The binder, an antibody Fv, covers a patch of the DUF448 domain-containing protein from Cellulomonadaceae where a charged strand, a histidine-bearing loop and an arginine-bearing helix meet.

Target sequence: MSTHVPIRSCVGCRTKDRRSALVRLVIDHRSDDHPVVTVDRSACAPGRGVWVHEHPRCLDRALTTRAFPRGLRTTRAVDLSQVTEWLHTIRR

Starting Fv: VH: EVQLVESGGGLMRPGGSLKLSCAASGFTFSSYGMSWVRQTPEKRLEWVAYINADGDDKYYADTEKGRFTISRDNAKNTLYLQLSSLKIEDTAMYYCVRNVGSFAGLAYWGQGTSVTVSS VL: DIKMTQSPSSMYASLGERVTFTCKASQDINSWLSWFQQRPGKSPKTLIYRASTLLDGVPSRFSGSGSGQDYSLTISSLEYEDMGVYFCLQSWSDVGTFGGGTKLELK

The predicted pose of the binder on its target:
């Protein structure tokens, strides 16, 4: 009997990996003025999510290619400041 | 079963050009990033180049200084490395490698193809 | 560039011994480290990625640990088939760099 390991694609590098090797991001709708993209480390937040490696190149690539709004299927402007802050933190 | 078979190596003189190929089977080629890694005669390993699954994101080691081009043909399940302006220092066994999920993980290695550059 | 240092360059061990390889990075690489085994005359084989995750088919006697700049690979009980050279690789930078390797020889 084999064990099936969940696989997801990283929106930064567009390569498949085990879900456990990726971090989920979702839109936090608690802001009435604009949606905020938030890091969902527990992978329990409701709604559509996207996945990315916790790695500077993957985060930077996802930001520069606008992969988060595209993968989250939103046409509204979204606040990416938590993601950019995350990137700066892991680069330190 | 993942299989990677390199070809196209040979004996070259400095300044020459050579195109290496890697035939992939046993997995969905277009879903994975791929790399070329070489092993010098001194047995040192060097990561030469990386290409993502779609082929639109490429990274190269500084040591090749723009002399090499990585590419892929997802319809033919084939990875390529174009070597140009060859130097004696490029003498190595060249391995095709499938990345583990991301560009950063090397998982499955081919058998290698030998490139020798001598005058 | 991030330099990876593996020492010693070779070591000897007897069958059944616990063997530990070390790898030190010149900066914090946040566990983006892999371990490889190369048996004589063979291609390298990946054992571990992300510091501690074994690839499918790798025997459970292999384990990886460490964080920051300091990483280790351990073989809990050495078997004859474990002879070869062990390399580490950092993949924190755009193109990763390998350590120089540690050769494991049978006493």
């Amino acid at each position: 009997m084999s064990t099936h390991v969940p696989i997801r694609s990283c929106v930064g590098c567009r390569t498949k990996d085990r879900r456990s090797a990726l971090v989920r991001l979702v839109i936090d709708h608690r802001s009435d003025d604009h949606p905020v993209v938030t890091v969902d480390r527990s992978a329990c937040a409701p709604g559509r999510g996207v996945w990315v490696h916790e790695h500077p190149r993957c985060l930077d690539r996802a930001l520069t290619t606008r992969a988060f709004p595209r993968g989250l299927r939103t046409t509204r402007a979204v606040d990416l400041s938590q993601v950019t802050e995350w990137l700066h933190t892991i680069r330190r | 079963e993942v299989q990677l078979v390199e070809s196209g190596g040979g004996l070259m003189r400095p300044g020459g050009s050579l195109k290496l190929s890697c035939a992939a089977s046993g997995f969905t080629f277009s879903s994975y990033g791929m790399s070329w890694v070489r092993q010098t005669p001194e047995k040192r390993l060097e990561w030469v180049a990386y290409i993502n699954a779609d082929g639109d994101d490429k990274y190269y080691a500084d040591t090749e200084k723009g002399r090499f081009t990585i590419s892929r043909d997802n319809a033919k399940n084939t990875l390529y490395l174009q070597l140009s302006s060859l130097k004696i220092e490029d003498t190595a066994m060249y391995y095709c490698v499938r990345n583990v999920g991301s560009f950063a993980g090397l998982a499955y290695w081919g058998q290698g193809t030998s490139v020798t550059v001598s005058s | 560039d991030i330099k990876m240092t593996q020492s010693p360059s070779s070591m000897y061990a007897s069958l059944g011994e616990r063997v530990t390889f070390t790898c030190k990075a010149s900066q914090d690489i946040n566990s983006w480290l892999s371990w490889f085994q190369q048996r004589p005359g063979k291609s390298p084989k990946t054992l571990i990625y992300r510091a501690s995750t074994l690839l499918d088919g790798v025997p459970s006697r292999f384990s990886g640990s460490g964080s920051g700049q300091d990483y280790s690979l351990t073989i809990s009980s050495l078997e004859y088939e474990d002879m070869g050279v062990y390399f580490c690789l950092q993949s924190w930078s755009d193109v990763g760099t390998f350590g120089g390797g540690t050769k494991l020889e049978l006493k």

Binder residues carry H: for the heavy chain or L: for the light chain, and unprefixed residues belong to the target. Numbering runs sequentially along each chain and follows no antibody scheme. Every structure and outcome here is computed, with nothing measured in an experiment. Each mutant is made from, and compared with, the incumbent, meaning the best design so far.

## Light positions 49 and 91

What does L:Y49E + L:S91L do to the starting design? The prediction is essentially unchanged, and the start remains the incumbent.

The framework residue L:Tyr49 only grazes Asp17 and Arg18, and glutamate finds no steady partner. In CDR-L3, leucine keeps the hydrogen bond that L:Ser91 makes to His55. That bond uses the binder's backbone, which probably explains why it survives a different side chain.

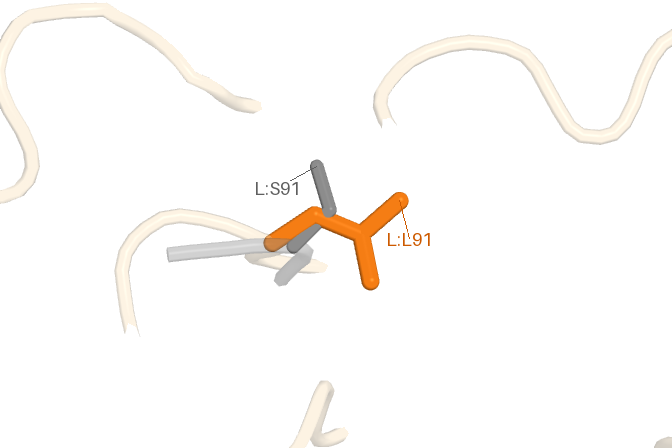
L:S91L, with no target residue near enough to draw; close-ups show old side chains in gray, new ones in orange and target residues in blue. In every panel, a dashed line is a polar contact in that particular model; the text counts only contacts that most of the models share.

## Heavy positions 59 and 102

How does H:Y59I + H:S102G fare? It brings a predicted gain and becomes the incumbent.

In CDR-H2, isoleucine rests against Arg57 as tyrosine did. In CDR-H3, glycine trades serine's packing against His53 for light contact with Cys13, Thr15 and His53. Elsewhere, H:Asp57 gains a salt bridge to Arg57, while Arg18 exchanges its bridge to L:Asp56 for packing and a hydrogen bond with L:Thr53. The smaller residues may let their neighbors settle better, though neither can be credited alone.

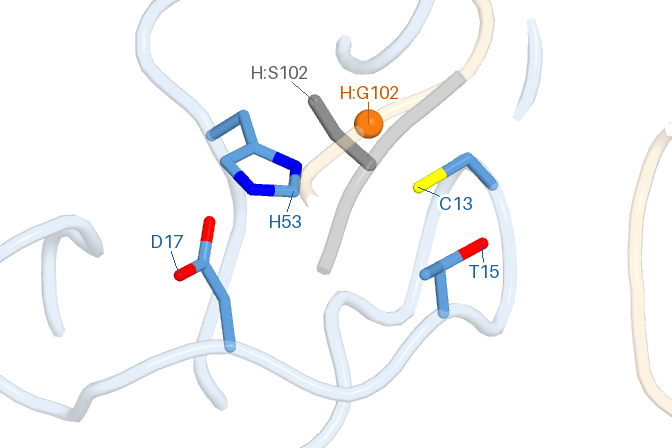
H:S102G beside Cys13, Thr15, Asp17 and His53.

## Heavy positions 57 and 101

What follows from H:D57L + H:G101S? The result is a large predicted loss.

H:Asp57 in CDR-H2 forms salt bridges with Arg57 and Arg61, which the uncharged leucine hardly reaches. In CDR-H3, serine improves on glycine's faint contacts, hydrogen bonding to Asp17 and lying against it and His53, and the H:Gly102 backbone gains a bond to Thr15. These additions apparently cannot make up for the lost charge pairing.

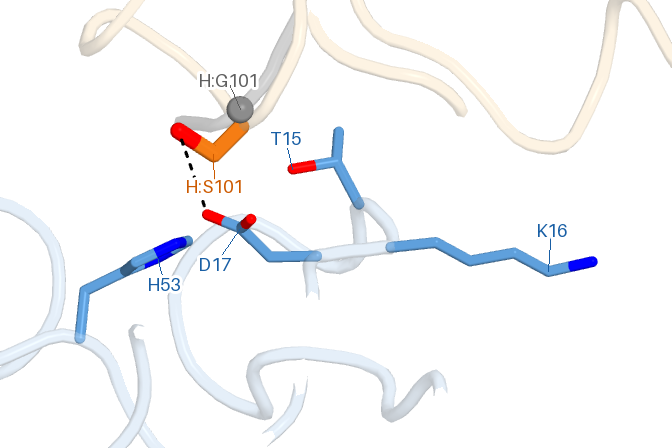
H:G101S among Thr15, Lys16, Asp17 and His53.

## Neighbors in CDR-L3

Where does L:S91K + L:W92Y lead? It leads to a predicted loss.

Both positions keep their backbone bonds to His55. L:Trp92, however, spreads over His55, Pro56 and Ile90, whereas tyrosine packs only against Pro56 and hydrogen bonds to the Ile90 backbone. H:Gly102 gains a backbone bond to Thr15. The smaller ring's reduced coverage is a plausible cause, as is adding lysine near an already basic surface.

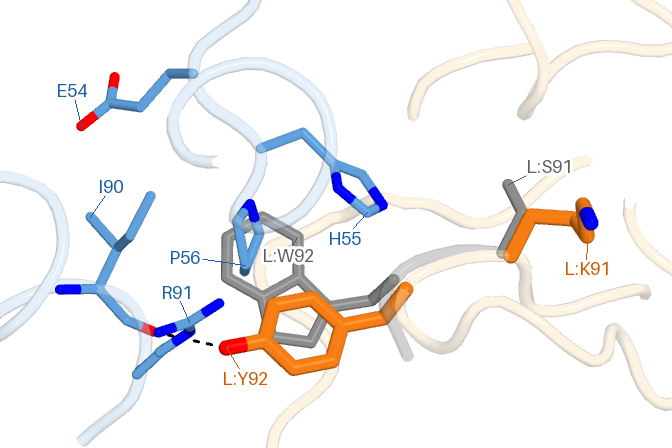
L:W92Y and L:S91K with Glu54, His55, Pro56, Ile90 and Arg91.

## Heavy 57 and light 49

What do the aromatic replacements H:D57Y + L:Y49W achieve? They produce a large predicted loss.

The mutant cannot be placed reliably on the target, so its contacts are unknown. In the incumbent, L:Tyr49 merely brushes Asp17, while H:Asp57 pairs with Arg57 and Arg61. Removing the carboxylate is therefore the likelier cause, although the bulky tryptophan may contribute.

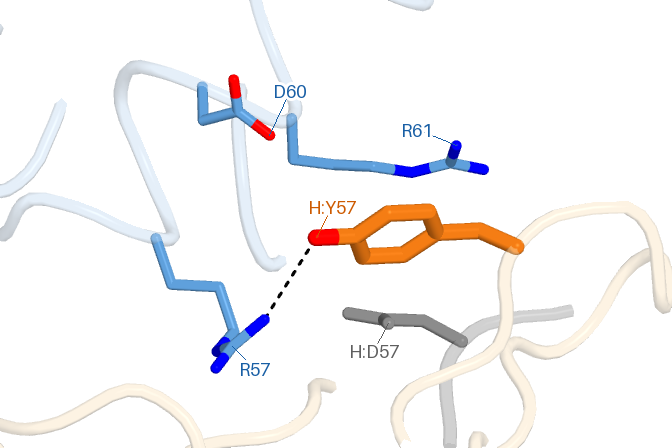
H:D57Y shown with Arg57, Asp60 and Arg61.

## A pair of leucines

How does H:D57L + H:G101L compare with the incumbent? The predicted loss is large.

H:Leu57 lies against Arg61 but cannot form aspartate's salt bridges. H:Leu101 presses on Asp17, putting a nonpolar group beside a charge that glycine only skimmed. L:Arg50 gains a hydrogen bond to the Ala21 backbone, and L:Thr53 loses its bond to Arg18. Packing alone seems a poor substitute for complementary charge at H:57.

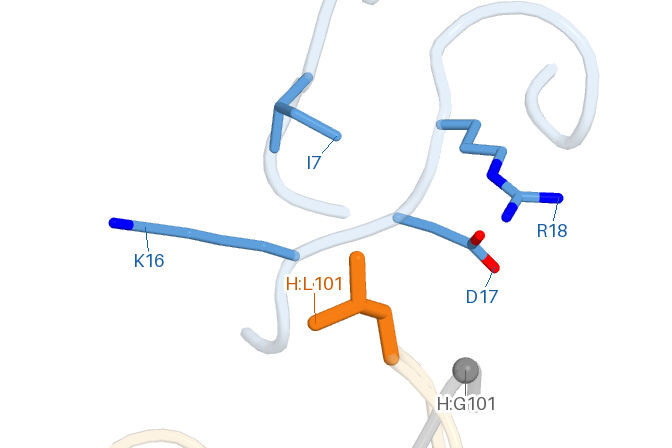
H:G101L near Ile7, Lys16, Asp17 and Arg18.

## Heavy 58 and light 32

What happens with H:K58E + L:W32N? This mutant suffers a large predicted loss.

Reversing the charge at H:58 might seem suited to Arg57, but lysine and glutamate both stay at the edge of contact. In CDR-L1, L:Trp32 covers His53 and His55, while asparagine scarcely meets His55. The L:Thr53 bond to Arg18 also goes. Losing the aromatic face against the histidines probably matters most.

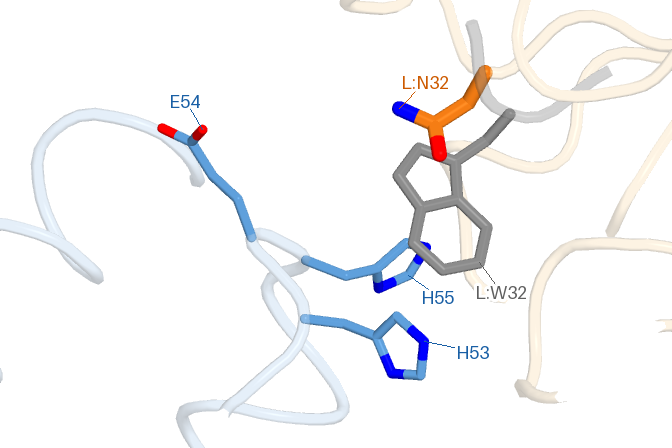
L:W32N facing His53, Glu54 and His55.

## Heavy 102 and light 91

What is the effect of H:G102Y + L:S91N? A loss is predicted.

Unlike glycine, tyrosine fits against Cys13, Arg57 and Cys58, and it hydrogen bonds to Arg57. L:Asn91 retains the backbone bond to His55, and new bonds form elsewhere to Thr15, Arg18 and Ala21. Yet H:Phe103 loses its packing with Arg57, and L:Thr53 its bond to Arg18. The new ring may compete with H:Phe103, a reminder that added contacts can displace existing ones.

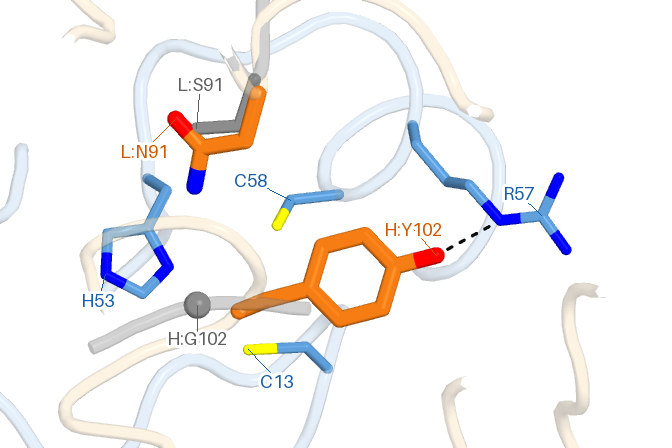
H:G102Y and L:S91N with Cys13, His53, Arg57 and Cys58.

## Heavy positions 54 and 101

How does H:D54N + H:G101P turn out? It comes out as a predicted loss.

H:Asp54 in CDR-H2 forms a salt bridge with Arg14, and asparagine, similar in shape but neutral, keeps only a glancing contact. Proline skims Thr15 and Lys16, and L:Thr53 no longer rests against Arg18. Either the missing charge or proline's restriction of the CDR-H3 backbone could be responsible.

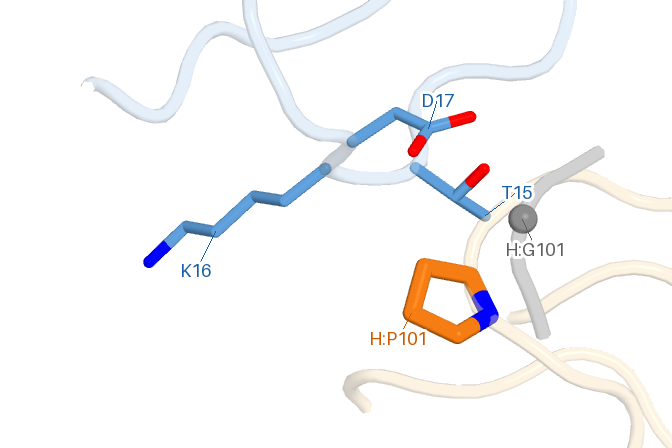
H:G101P next to Thr15, Lys16 and Asp17.

## Heavy 57 and light 94

What comes of H:D57N + L:D94G? A large predicted loss follows.

H:Asn57 stays against Arg61 but gives up the salt bridges to it and Arg57. In CDR-L3, L:Asp94 also pairs with Arg57, whereas glycine has no lasting contact. The L:Thr53 bond to Arg18 disappears too. Since asparagine nearly preserves aspartate's shape, the result suggests that these helix arginines need a negative partner.

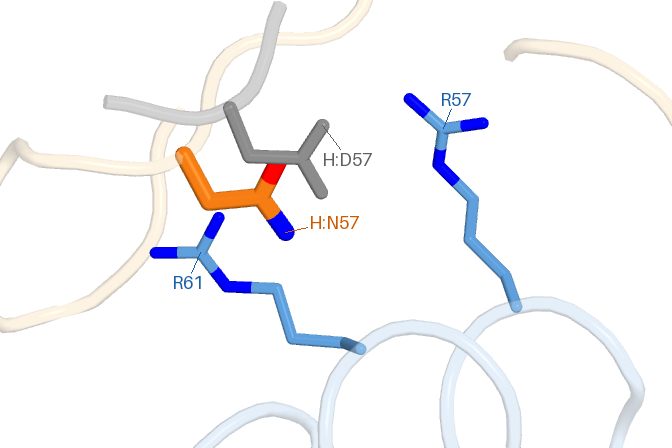
H:D57N opposite Arg57 and Arg61.

## Heavy 59 and light 92

How does the design respond to H:I59Q + L:W92I? It shows a large predicted loss.

Glutamine loosens the contact that H:Ile59 makes with Arg57. L:Ile92 keeps Pro56 but loses tryptophan's packing with His55 and Ile90, along with the backbone bond to His55. L:Thr53 also stops packing against Arg18. Both replacements reduce close contact, so they may share the cost.

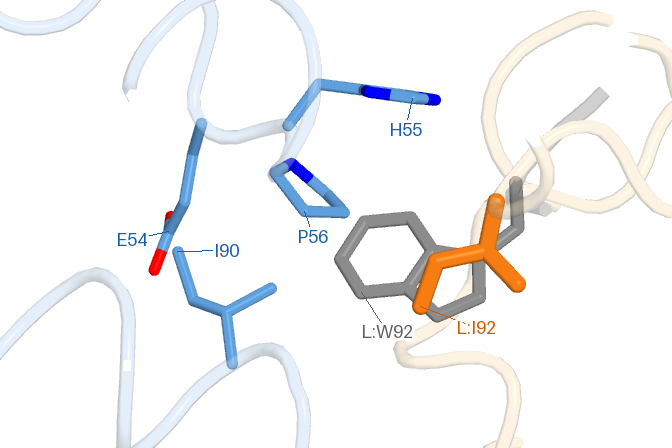
L:W92I beside Glu54, His55, Pro56 and Ile90.

## Heavy positions 53 and 56

What does H:A53L + H:D56T bring to CDR-H2? The pair yields a predicted gain and is carried forward.

Alanine has no steady contact, but leucine reaches Arg14, whose long side chain offers nonpolar surface as well as charge. Threonine gives up the H:Asp56 salt bridge to Arg61 and hydrogen bonds to Arg14 instead. L:Arg50 also gains a bond to the Ala21 backbone. Enclosing Arg14 more fully seems to outweigh the lost bridge.

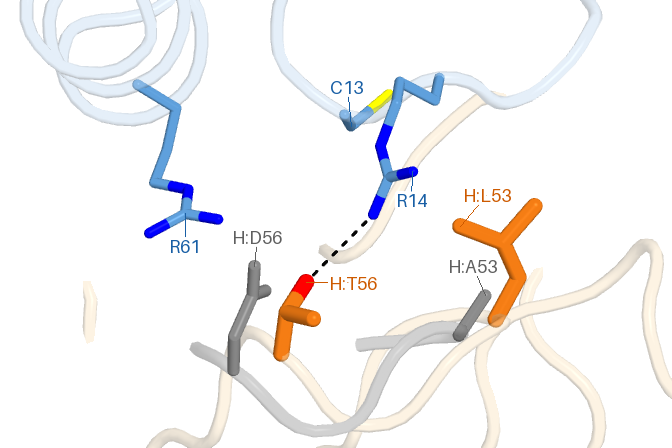
H:D56T and H:A53L with Cys13, Arg14 and Arg61.

## Heavy 99 and light 94

Where does H:N99H + L:D94T leave the design? With a predicted gain, this mutant takes over as incumbent.

Neither residue at H:99 in CDR-H3 contacts the target steadily. L:Thr94 still leans on Arg57 but lacks aspartate's salt bridge. Hydrogen bonds from L:Tyr49 to Asp17 and Arg18, and from L:Arg50 to Ala21, are lost as well. The contacts do not explain this gain, though it suggests that charge at L:94 is dispensable while H:Asp57 remains.

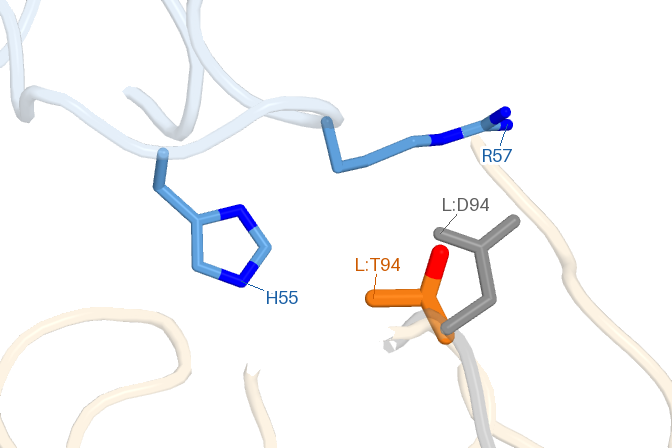
L:D94T near His55 and Arg57.

## Heavy 101 and light 91

What results from H:G101F + L:S91G? The prediction is a large loss.

Where glycine lightly meets Thr15, Lys16, Asp17 and His53, phenylalanine sets a bulky nonpolar ring against Asp17. L:Gly91 preserves the backbone bond to His55. The ring may suit this polar spot poorly, or glycine may loosen CDR-L3; the pair does not separate these effects.

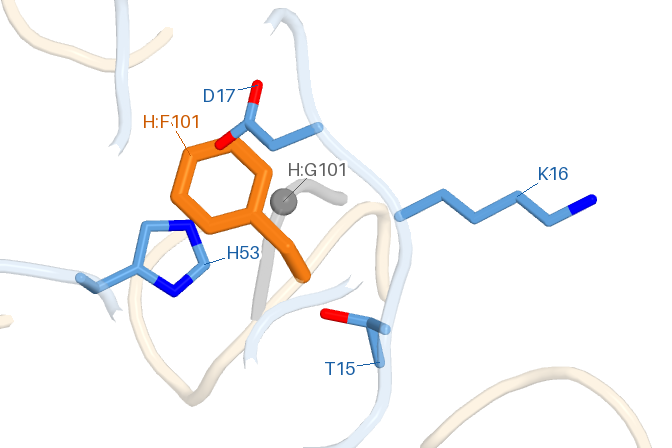
H:G101F amid Thr15, Lys16, Asp17 and His53.

## Heavy 53 and light 32

How do the replacements H:L53I + L:W32Y perform? They give a predicted gain, and both enter the incumbent.

Isoleucine maintains leucine's contact with Arg14. Tyrosine keeps an aromatic ring against His55 while giving up tryptophan's packing with His53. Nearby in CDR-H2, H:Thr56 adds a hydrogen bond to Arg61. A small adjustment of that loop may account for the gain, but neither replacement is tested alone.

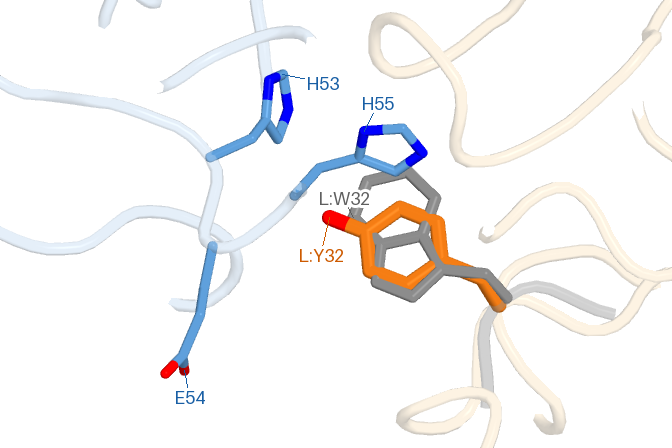
L:W32Y alongside His53, Glu54 and His55.

## Heavy positions 57 and 103

What about the chemically modest H:D57N + H:F103Y? It incurs a large predicted loss.

No trustworthy arrangement of the complex emerges. In the incumbent, H:Asp57 pairs with Arg57 and Arg61, and H:Phe103 of CDR-H3 nestles among His55, Arg57 and Cys58. The added hydroxyl might crowd that site, but the lost charge could suffice, given the earlier H:57 mutants.

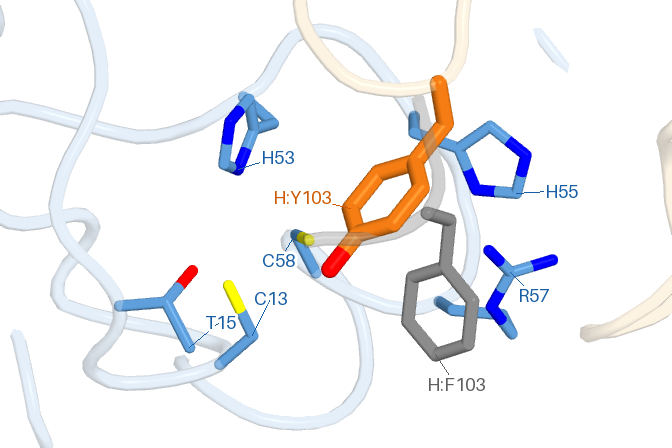
H:F103Y shown with Cys13, Thr15, His53, His55, Arg57 and Cys58.

## Heavy 54 and 101 revisited

What does H:D54L + H:G101R deliver? The outcome is a large predicted loss.

Arginine lies against Asp17 and forms a salt bridge with it, replacing glycine's backbone bond to His53. Leucine forfeits the H:Asp54 bridge to Arg14, and H:Thr56 loses its bonds to Arg14 and Arg61. The new charge pair apparently cannot offset the disrupted CDR-H2 network.

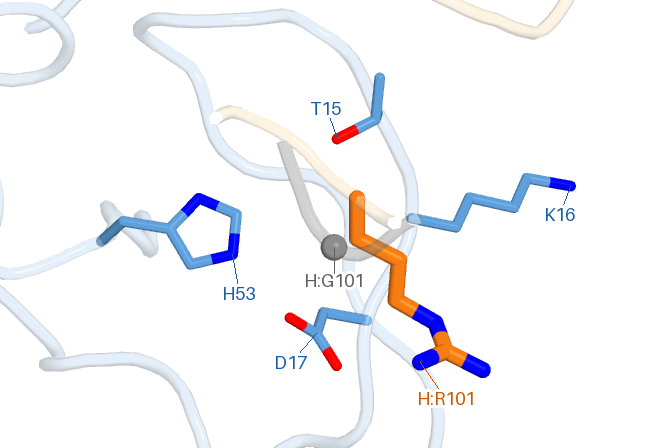
H:G101R with Thr15, Lys16, Asp17 and His53.

## Heavy 57 and 103 revisited

How does H:D57Y + H:F103H fare? A large loss is predicted, and the incumbent stands.

The modelled placement is too uncertain to assign new contacts. Tyrosine removes the charge facing Arg57 and Arg61, while histidine puts a smaller, more polar ring where phenylalanine meets His55, Arg57 and Cys58. Either could harm the fit.

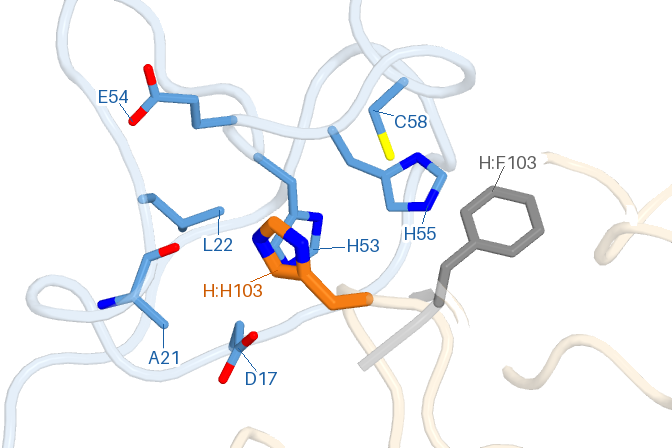
H:F103H, laid onto the earlier design's pose, with Asp17, Ala21, Leu22, His53, Glu54, His55 and Cys58.

## The best design and what the target favors

The overall best design carries H:A53I + H:D56T + H:Y59I + H:N99H + H:S102G + L:W32Y + L:D94T. It shows a large predicted gain over the start, and its interface is modelled with confidence.

Final Fv: VH: EVQLVESGGGLMRPGGSLKLSCAASGFTFSSYGMSWVRQTPEKRLEWVAYINIDGTDKIYADTEKGRFTISRDNAKNTLYLQLSSLKIEDTAMYYCVRHVGGFAGLAYWGQGTSVTVSS VL: DIKMTQSPSSMYASLGERVTFTCKASQDINSYLSWFQQRPGKSPKTLIYRASTLLDGVPSRFSGSGSGQDYSLTISSLEYEDMGVYFCLQSWSTVGTFGGGTKLELK

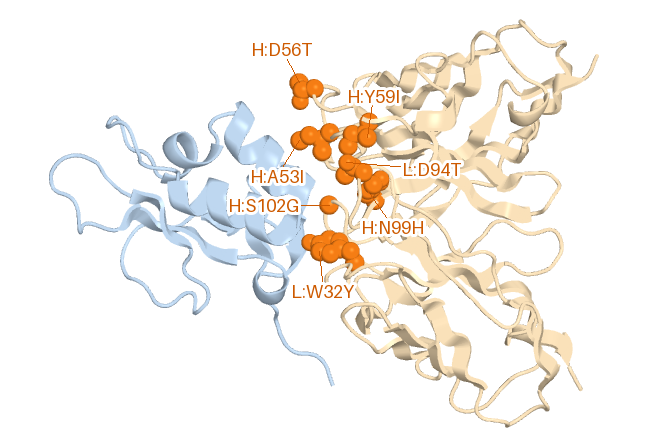
The whole final complex, with the target in pale blue, the binder in pale orange and side chains that differ from the start as orange spheres.

The predictions favor well-placed negative charge in CDR-H2, with H:Asp54 facing Arg14 and H:Asp57 facing Arg57 and Arg61. Every mutant lacking either loses ground, although each also carries another replacement. Around these acids, uncharged branched side chains suit the same arginines: isoleucine at H:53 and H:59, and threonine at H:56 and L:94.

Around His55, the predictions favor aromatic rings. These are tyrosine or tryptophan at L:32, tryptophan at L:92 reaching Pro56 and Ile90, and phenylalanine at H:103, whose case rests mainly on contacts because it changes only alongside H:Asp57. Glycines at H:101 and H:102 bond through their backbones to His53 and Thr15 respectively, as L:Ser91 does to His55.

The predictions argue against neutralizing H:Asp54 or H:Asp57, removing the rings at L:32 or L:92, and enlarging those CDR-H3 glycines, even when the bigger side chain makes new contacts.